# Varying a minibinder against an Aha1-like domain

The target was the Activator of Hsp90 ATPase homologue 1/2-like C-terminal domain-containing protein from Paremcibacter congregatus. Its binding site combined an aromatic pocket with acidic helices and neighboring loops.

Target sequence: MTEIANDIDPILKSVVIDKSPDAVFRFFVDHMSEWWPLEESCDATDNKPLARIVFPREIGQEIRGEYADGTGFVIGRLRHFEEPRRILFTWHWGWEPTEATEVEVSFTAEGSATRLDLVHRGWEKLGARGPKERRDHEGGWDLIIGELFRAWCAAKK

Starting 75-residue binder: MSRRLRRNLERIEESFPEDREELREAVREVREAAERGEVSERFERAVVVFLFEGRPDPEEMVRFLVFLLEREARE

The two are predicted to dock like this:
Amino acid sequence: MTEIANDIDPILKSVVIDKSPDAVFRFFVDHMSEWWPLEESCDATDNKPLARIVFPREIGQEIRGEYADGTGFVIGRLRHFEEPRRILFTWHWGWEPTEATEVEVSFTAEGSATRLDLVHRGWEKLGARGPKERRDHEGGWDLIIGELFRAWCAAKK
Amino acid sequence: MSRRLRRNLERIEESFPEDREELREAVREVREAAERGEVSERFERAVVVFLFEGRPDPEEMVRFLVFLLEREARE
Repeated sequence: MTEIANDIDPILKSVVIDKSPDAVFRFFVDHMSEWWPLEESCDATDNKPLARIVFPREIGQEIRGEYADGTGFVIGRLRHFEEPRRILFTWHWGWEPTEATEVEVSFTAEGSATRLDLVHRGWEKLGARGPKERRDHEGGWDLIIGELFRAWCAAKK
Repeated sequence: MSRRLRRNLERIEESFPEDREELREAVREVREAAERGEVSERFERAVVVFLFEGRPDPEEMVRFLVFLLEREARE
């Protein structure tokens, strides 16, 4: 016994995108390689930037990061897929499988726009690394969802 | 230098054990270059993404930051 695992608050992000839920859902799932900062995913020791992210539409399939040479790694696994309202997937981005966290993304109509809500939970599974990983991911979601995805969507007709 | 980049570089530096002064100094040099305006928004985004990817030990973090700074200088 006896170390008690502490709950760590989930990351909560919310953005409004002036596009329909159908469109925002498709932009998220089908166009991730276009708005994800692939070039910045370079490993300095390998100097091998990410070429694409493959996001599946079938529950149980892997979300994968792939390099130009065809090799890659598992980012997570799709758990729920309810187009156009909600997706749920695990997130471990090359961590040990037992360290998987979960991301839930919801797309709610607000008039002609969409409110995207992202919830990233399970940080306590990482033990002592949890607080740091949560903090780093919160900053990452601010950039990736709050800035890059929003800007990419705004540029669409 | 943006507030986001300043915060991230400070957090990186503070994460190192005190007996790893050479690594802390390397981060300070990167931070000083950033304060002088010698880095771009691309550099800032790369730091955010690097931290987001959940990377590992202080030596790899420093090597990555130096790599990014050298990439900036080549432009």

The binder's third helix lay across the site, placing Phe52 against target Trp36, Trp91, His137, Gly140, Trp141 and Ile144. Its first and fourth helices added further contacts. Each variant was built on the best design so far, called the template. All structures and binding effects were computed by a model, not measured.

## 1. R55H

R55H was predicted to be tolerated, with little change. Arg55, in a binder loop, had formed a salt bridge with target Asp43, while histidine found no steady partner. That bridge apparently contributed little, and the starting design remained the template.

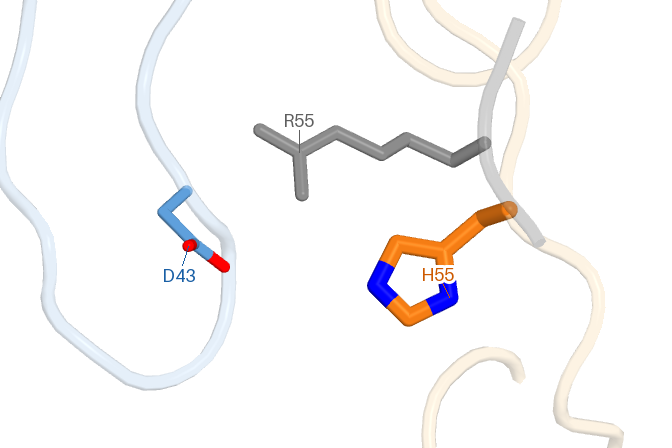
R55H near target Asp43, with the old side chain gray, the new one orange and target residues blue. Here and below, any dashes link polar atoms that lie close in one sampled model; only those that persist from model to model count as bonds in the text.

## 2. R42F

R42F was strongly disfavored by the calculation. Arg42, on the binder's third helix, had paired with target Glu39, and the variant could not be docked confidently. Phenylalanine cannot form a salt bridge, which may have mattered in this particular template.

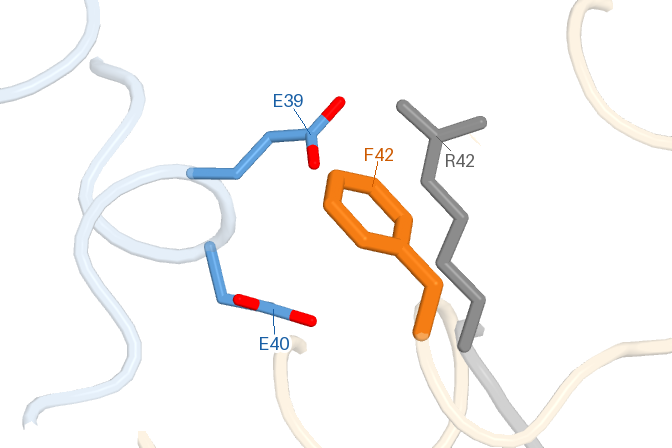
R42F laid onto the template's pose, beside target Glu39 and Glu40.

## 3. V49F/E53H

The V49F/E53H variant was expected to be a weaker binder. In the third helix, Val49 had rested against target Pro37, Glu40 and Ser41, while Glu53 hydrogen-bonded to Ser41 and touched Trp93. No reliable pose emerged. Either new ring might have crowded this patch.

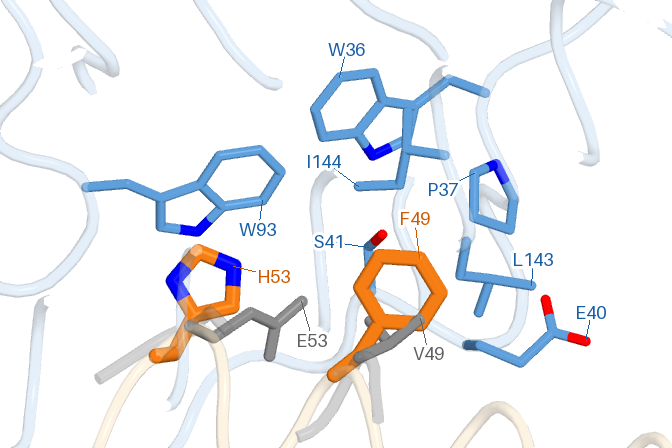
V49F/E53H with target residues including Pro37, Glu40, Ser41 and Trp93.

## 4. R42Y/F52Y

R42Y/F52Y was predicted to be highly damaging, and its placement was uncertain. It removed the bridge to target Glu39 and added a hydroxyl to the ring in the aromatic pocket. Burying an unpaired hydroxyl is costly, but the change at binder position 42 could have explained the loss by itself.

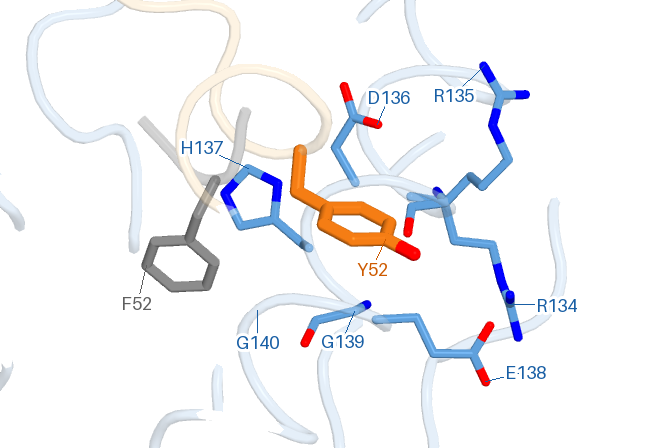
F52Y laid onto the template's pose, near target Asp136, His137 and Gly140.

## 5. A46L/V48A

The calculation heavily disfavored A46L/V48A. Binder Ala46 had sat against target Glu40, and Val48 against Leu143. With no dependable pose, two explanations remained open: leucine may have needed too much room, or alanine may have left Leu143 poorly covered.

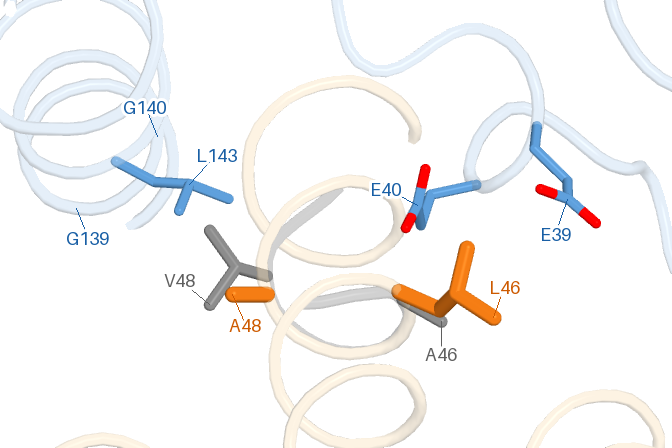
A46L/V48A laid onto the template's pose, near target Glu40 and Leu143.

## 6. D19E/R42F/M61Y

With D19E/R42F/M61Y, the design was expected to be a much weaker binder, and the model could not settle on a complex. Neither Asp19, in a binder loop, nor Met61, in the fourth helix, had steadily touched the target. R42F had already fared similarly alone, so these additions offered no evident rescue.

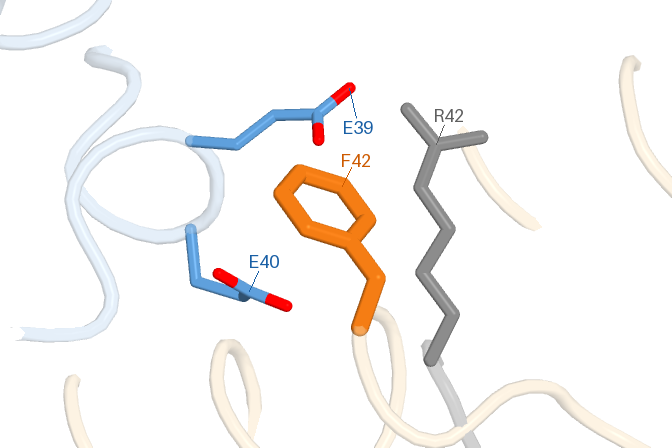
R42F laid onto the template's pose, with target Glu39 and Glu40.

## 7. R42K/F52W

R42K/F52W was also strongly disfavored by the calculation, leaving no trustworthy pose. Lysine kept the positive charge facing target Glu39, though with shorter reach. Tryptophan may have been too large for the pocket that held binder Phe52, but the two effects could not be separated.

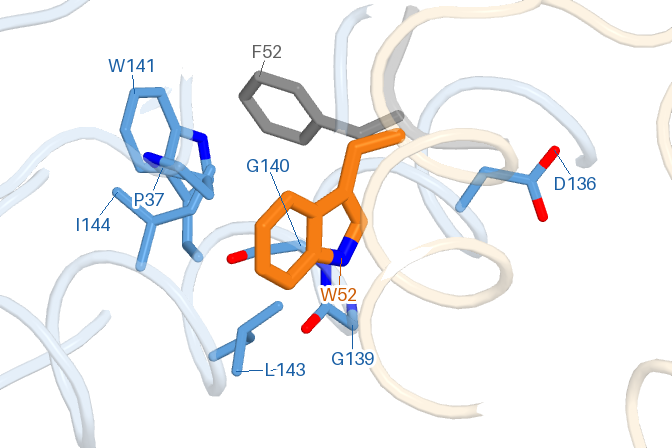
F52W laid onto the template's pose, near target Gly140, Trp141 and Ile144.

## 8. A46D

A46D alone was predicted to be severely damaging. Binder Ala46 had packed against target Glu40, and the variant had no convincing docked position. Aspartate probably brought both unwanted bulk and a repelling negative charge into a close contact.

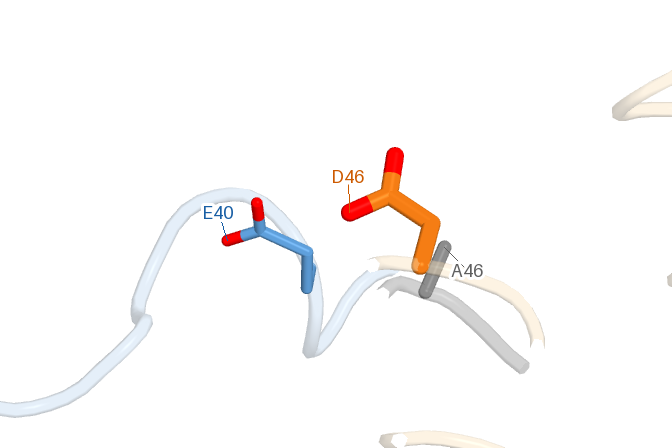
A46D laid onto the template's pose, beside target Glu40.

## 9. R4F

R4F was expected to give a weaker binder. Arg4, on the binder's first helix, had formed a salt bridge with target Glu147. The new pose was uncertain, but an uncharged ring was plausibly a poor substitute beside that carboxylate.

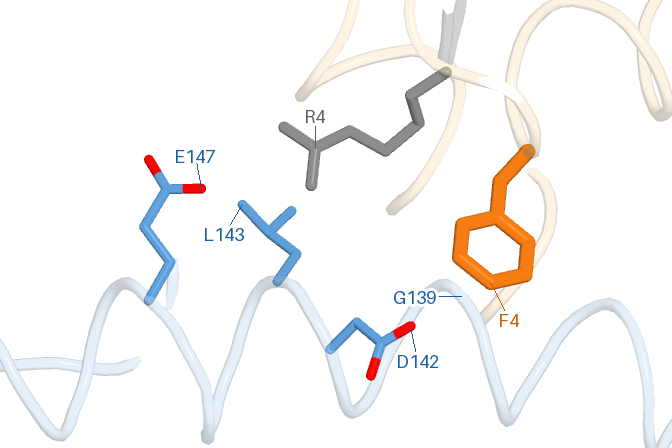
R4F near target Leu143 and Glu147.

## 10. F52I/R55K/F64E

F52I/R55K/F64E was predicted to be very damaging and yielded no reliable complex. Isoleucine replaced the flat pocket-filling ring, and glutamate replaced a fourth-helix ring that had touched target Cys42 and Ala44. Those two mutations seemed likelier culprits than R55K, since position 55 had already tolerated histidine.

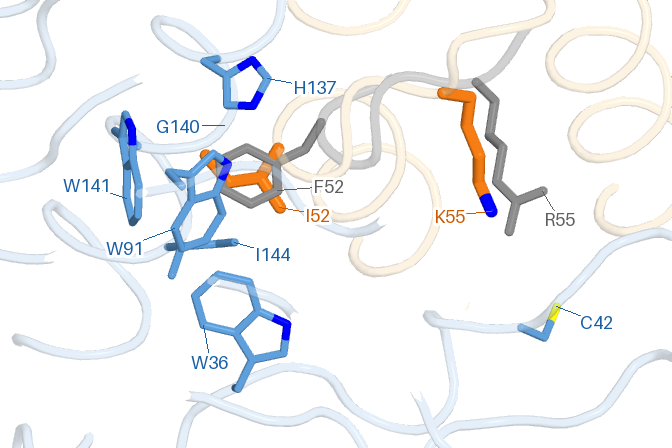
F52I and R55K with target residues including Cys42, Trp91 and Trp141.

## 11. A46N/V49W

The calculation disfavored A46N/V49W by a wide margin. Both mutations enlarged binder side chains that had lain against target Glu40, with Val49 also touching Pro37 and Ser41. Crowding was a reasonable inference, although no confident structure was available to show it.

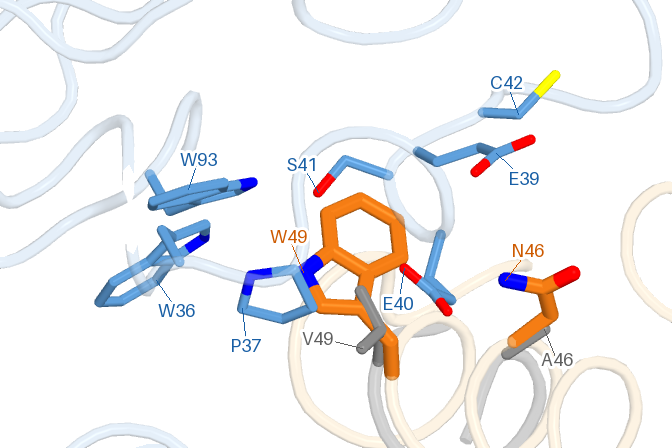
A46N/V49W laid onto the template's pose, near target Pro37, Glu40 and Ser41.

## 12. E53Q

E53Q was predicted to be advantageous. Binder Glu53 had hydrogen-bonded to target Ser41. Glutamine still packed against Ser41 and Trp93, but bonded instead to the backbone of Cys42. The binder backbone at positions 53 and 54 also gained hydrogen bonds to target Trp95, against which binder Pro56 now packed.

Glutamine keeps glutamate's length while dropping its charge and adding a hydrogen-bond donor, which probably suited this acidic region. The variant became the template.

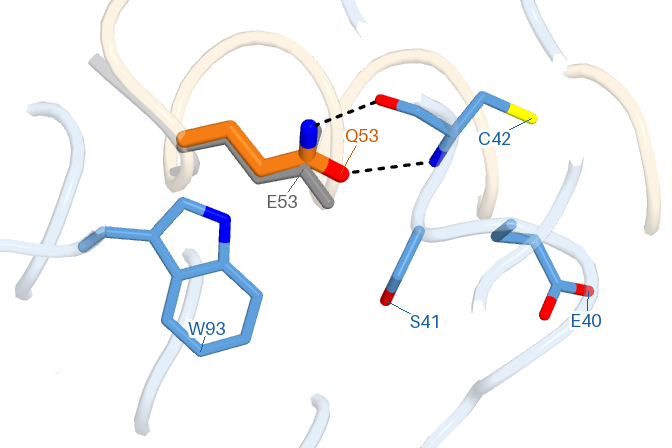
E53Q with target Glu40, Ser41, Cys42 and Trp93.

## 13. R42F/F50R

R42F/F50R was favored by the calculation and became the next template. Binder Phe42 packed against target Glu39 and Glu40 in place of the salt bridge. Position 50 had no steady target contact before or after. Binder Arg55 traded its bond to the Cys42 backbone for a backbone hydrogen bond to Glu133 and a salt bridge with Asp136, and the hydrogen bonds to Trp95 disappeared.

R42F had been strongly disfavored in the starting design, so its effect evidently depended on context. Gln53 may have steadied the pose, or Arg50 may have restored positive charge near an acidic surface. The contacts did not settle this.

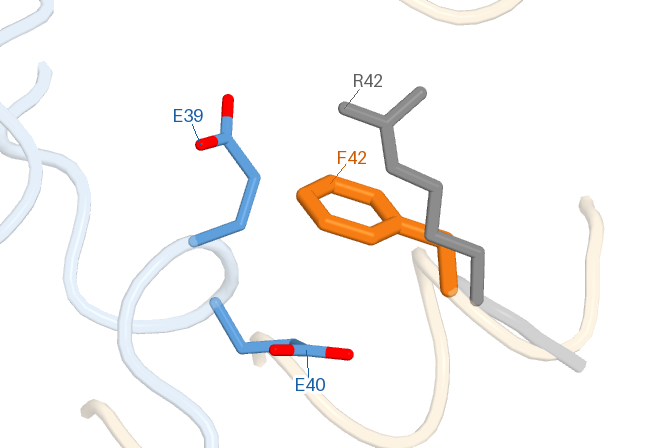
R42F against target Glu39 and Glu40.

## 14. F67W

F67W was predicted to be tolerated, with no clear gain. On the binder's fourth helix, Phe67 had touched target Cys42, Ala44 and Asn47. Tryptophan kept Cys42 and Asn47 but lost Ala44, and binder Phe64 lost contact with Cys42. Either ring seemed adequate, and the template was unchanged.

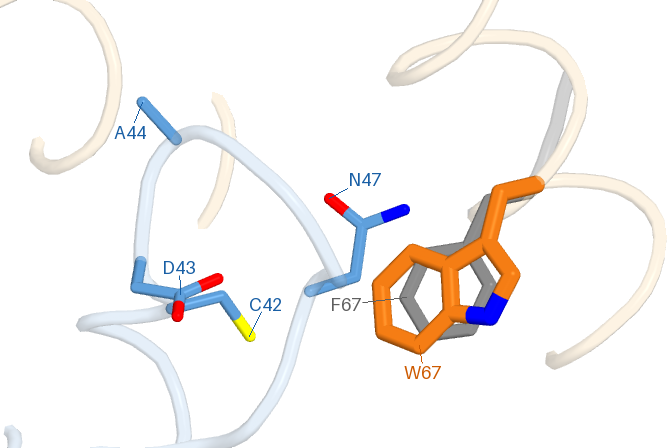
F67W with target Cys42, Asp43, Ala44 and Asn47.

## 15. R11S/R55S/F67W

The R11S/R55S/F67W variant was expected to be a stronger binder. Arg11, in the binder's first helix, had pressed against the like-charged target Arg135. Serine instead hydrogen-bonded to Lys132 and Asp136, while binder Glu14 gained a salt bridge with Arg135. Ser55 gave up the bridge to Asp136, kept the backbone bond to Glu133, and added hydrogen bonds to Lys132 and Glu133. Trp67 packed as in the previous variant, and binder Ala46 eased away from target Glu40.

Because F67W alone had changed little, the serines probably supplied the gain by relieving repulsion and allowing close hydrogen bonds. Their separate shares were unknown. All three mutations entered the template.

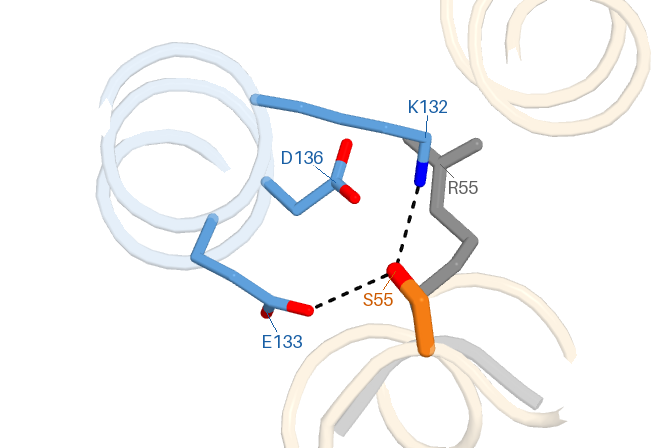
R55S with target Lys132, Glu133 and Asp136.

## 16. W67S

W67S was disfavored by the calculation. Serine hydrogen-bonded to target Asn47 but gave up the ring's packing on Cys42 and Asn47. Binder Phe64 gained contact with Ala44, while Gln53 lost its bond to the Cys42 backbone. The new contacts apparently could not replace a broad aromatic surface.

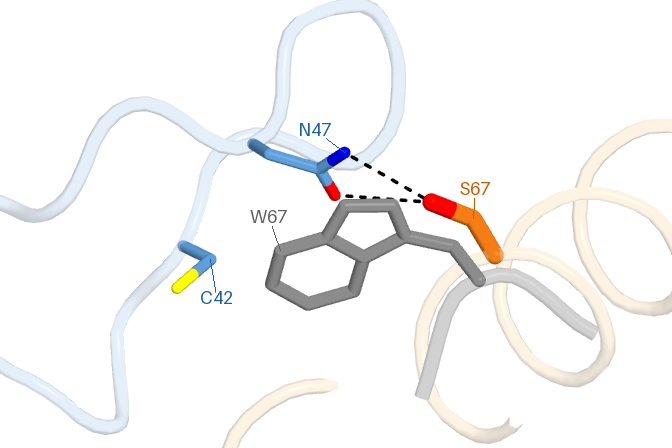
W67S beside target Cys42 and Asn47.

## 17. R45K

R45K was predicted to be damaging despite preserving charge. In the binder's third helix, lysine packed against target Glu40 and Leu143 just as arginine had. Binder Ser55 lost its bond to Lys132, while Ala46 regained Glu40 and Gln53 regained its backbone bond to Trp95. These mixed changes did not clearly explain the result.

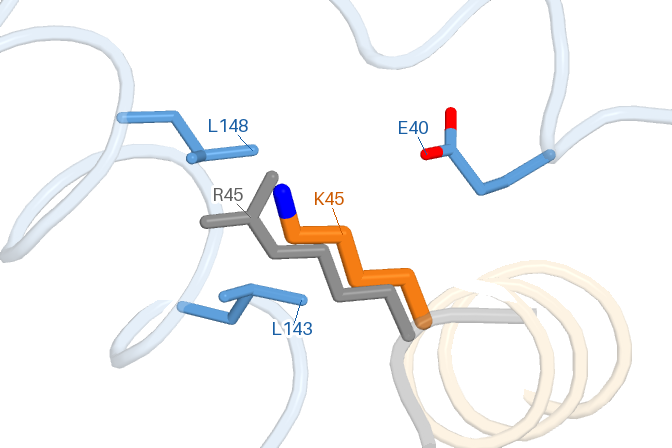
R45K with target Glu40, Leu143 and Leu148.

## 18. R4L/R50M

R4L/R50M was expected to make a weaker binder. Leu4 touched target Gly139 but lost arginine's packing on Leu143 and its bridge to Glu147. Binder Arg50 had by now come to rest on target Ala44, a contact methionine did not keep. Among other shifts, binder Glu41 approached the like-charged Glu147, and Ser11 and Ser55 each lost a hydrogen bond. Removing two positive charges plausibly hurt, and the loss at position 4 echoed R4F.

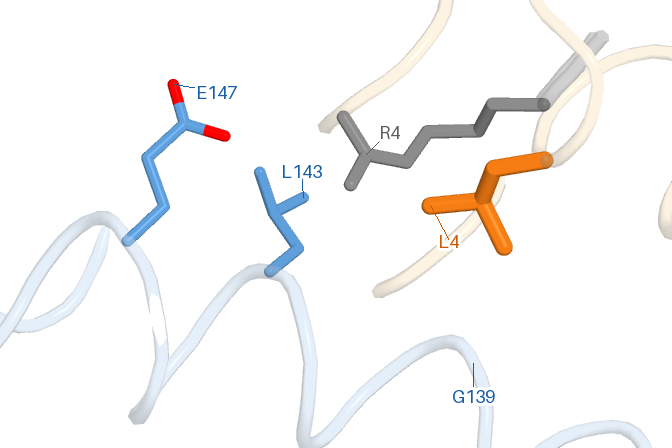
R4L with target Gly139, Leu143 and Glu147.

## 19. A46E/F52V

A46E/F52V was strongly disfavored by the calculation, with no credible pose. Binder Ala46 had only grazed target Glu40, but glutamate would bring a longer, negative side chain toward it. Valine would probably leave much of Phe52's pocket empty. Either could have caused the decline.

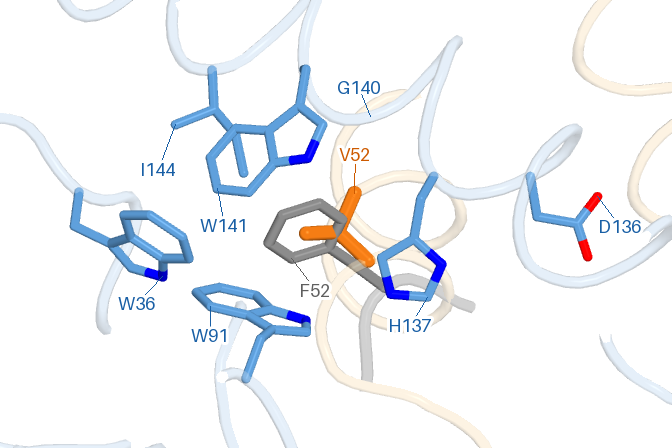
F52V with target residues including Trp36, Trp91, His137 and Trp141.

## What the predictions favor

The best design was variant 15, carrying R11S/R42F/F50R/E53Q/R55S/F67W. It had a confidently modelled interface and was expected to be a much stronger binder than the start.

Final sequence: MSRRLRRNLESIEESFPEDREELREAVREVREAAERGEVSEFFERAVVVRLFQGSPDPEEMVRFLVWLLEREARE

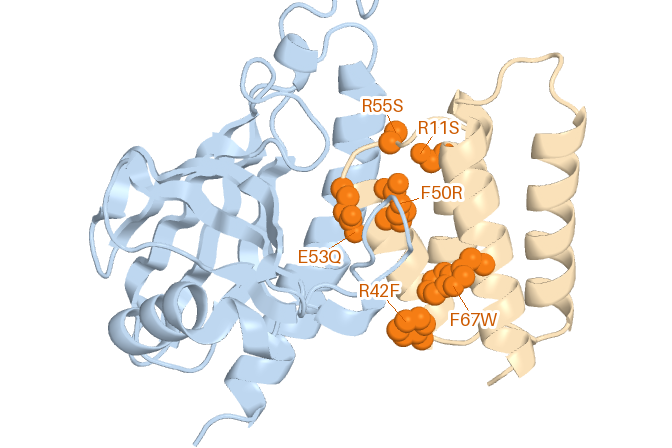
The final complex, with the target pale blue, the binder pale orange and side chains that differ from the start as orange spheres.

The predictions favored a third helix centered on Phe52, whose ring filled the target's aromatic pocket while its backbone bonded to His137. Every replacement fared badly, though always alongside other mutations. Nearby, the favored binder kept Ala46 small, Val49 compact and Val48 against target Leu143. Neutral Gln53 suited the Cys42 backbone, and either phenylalanine or tryptophan at position 67 covered Cys42 and Asn47.

Arginine was preferred at binder position 4, opposite target Glu147, and at 45, against Glu40 and Leu143. Serines at 11 and 55 together suited the mixed charges of target Lys132, Glu133, Arg135 and Asp136. Phe42 was favored only in the company of Arg50 and Gln53. The calculations argued against acidic or bulky side chains at positions 46 and, less certainly, bulk at 49, against a small residue at 67, and probably against positive charge facing Arg135.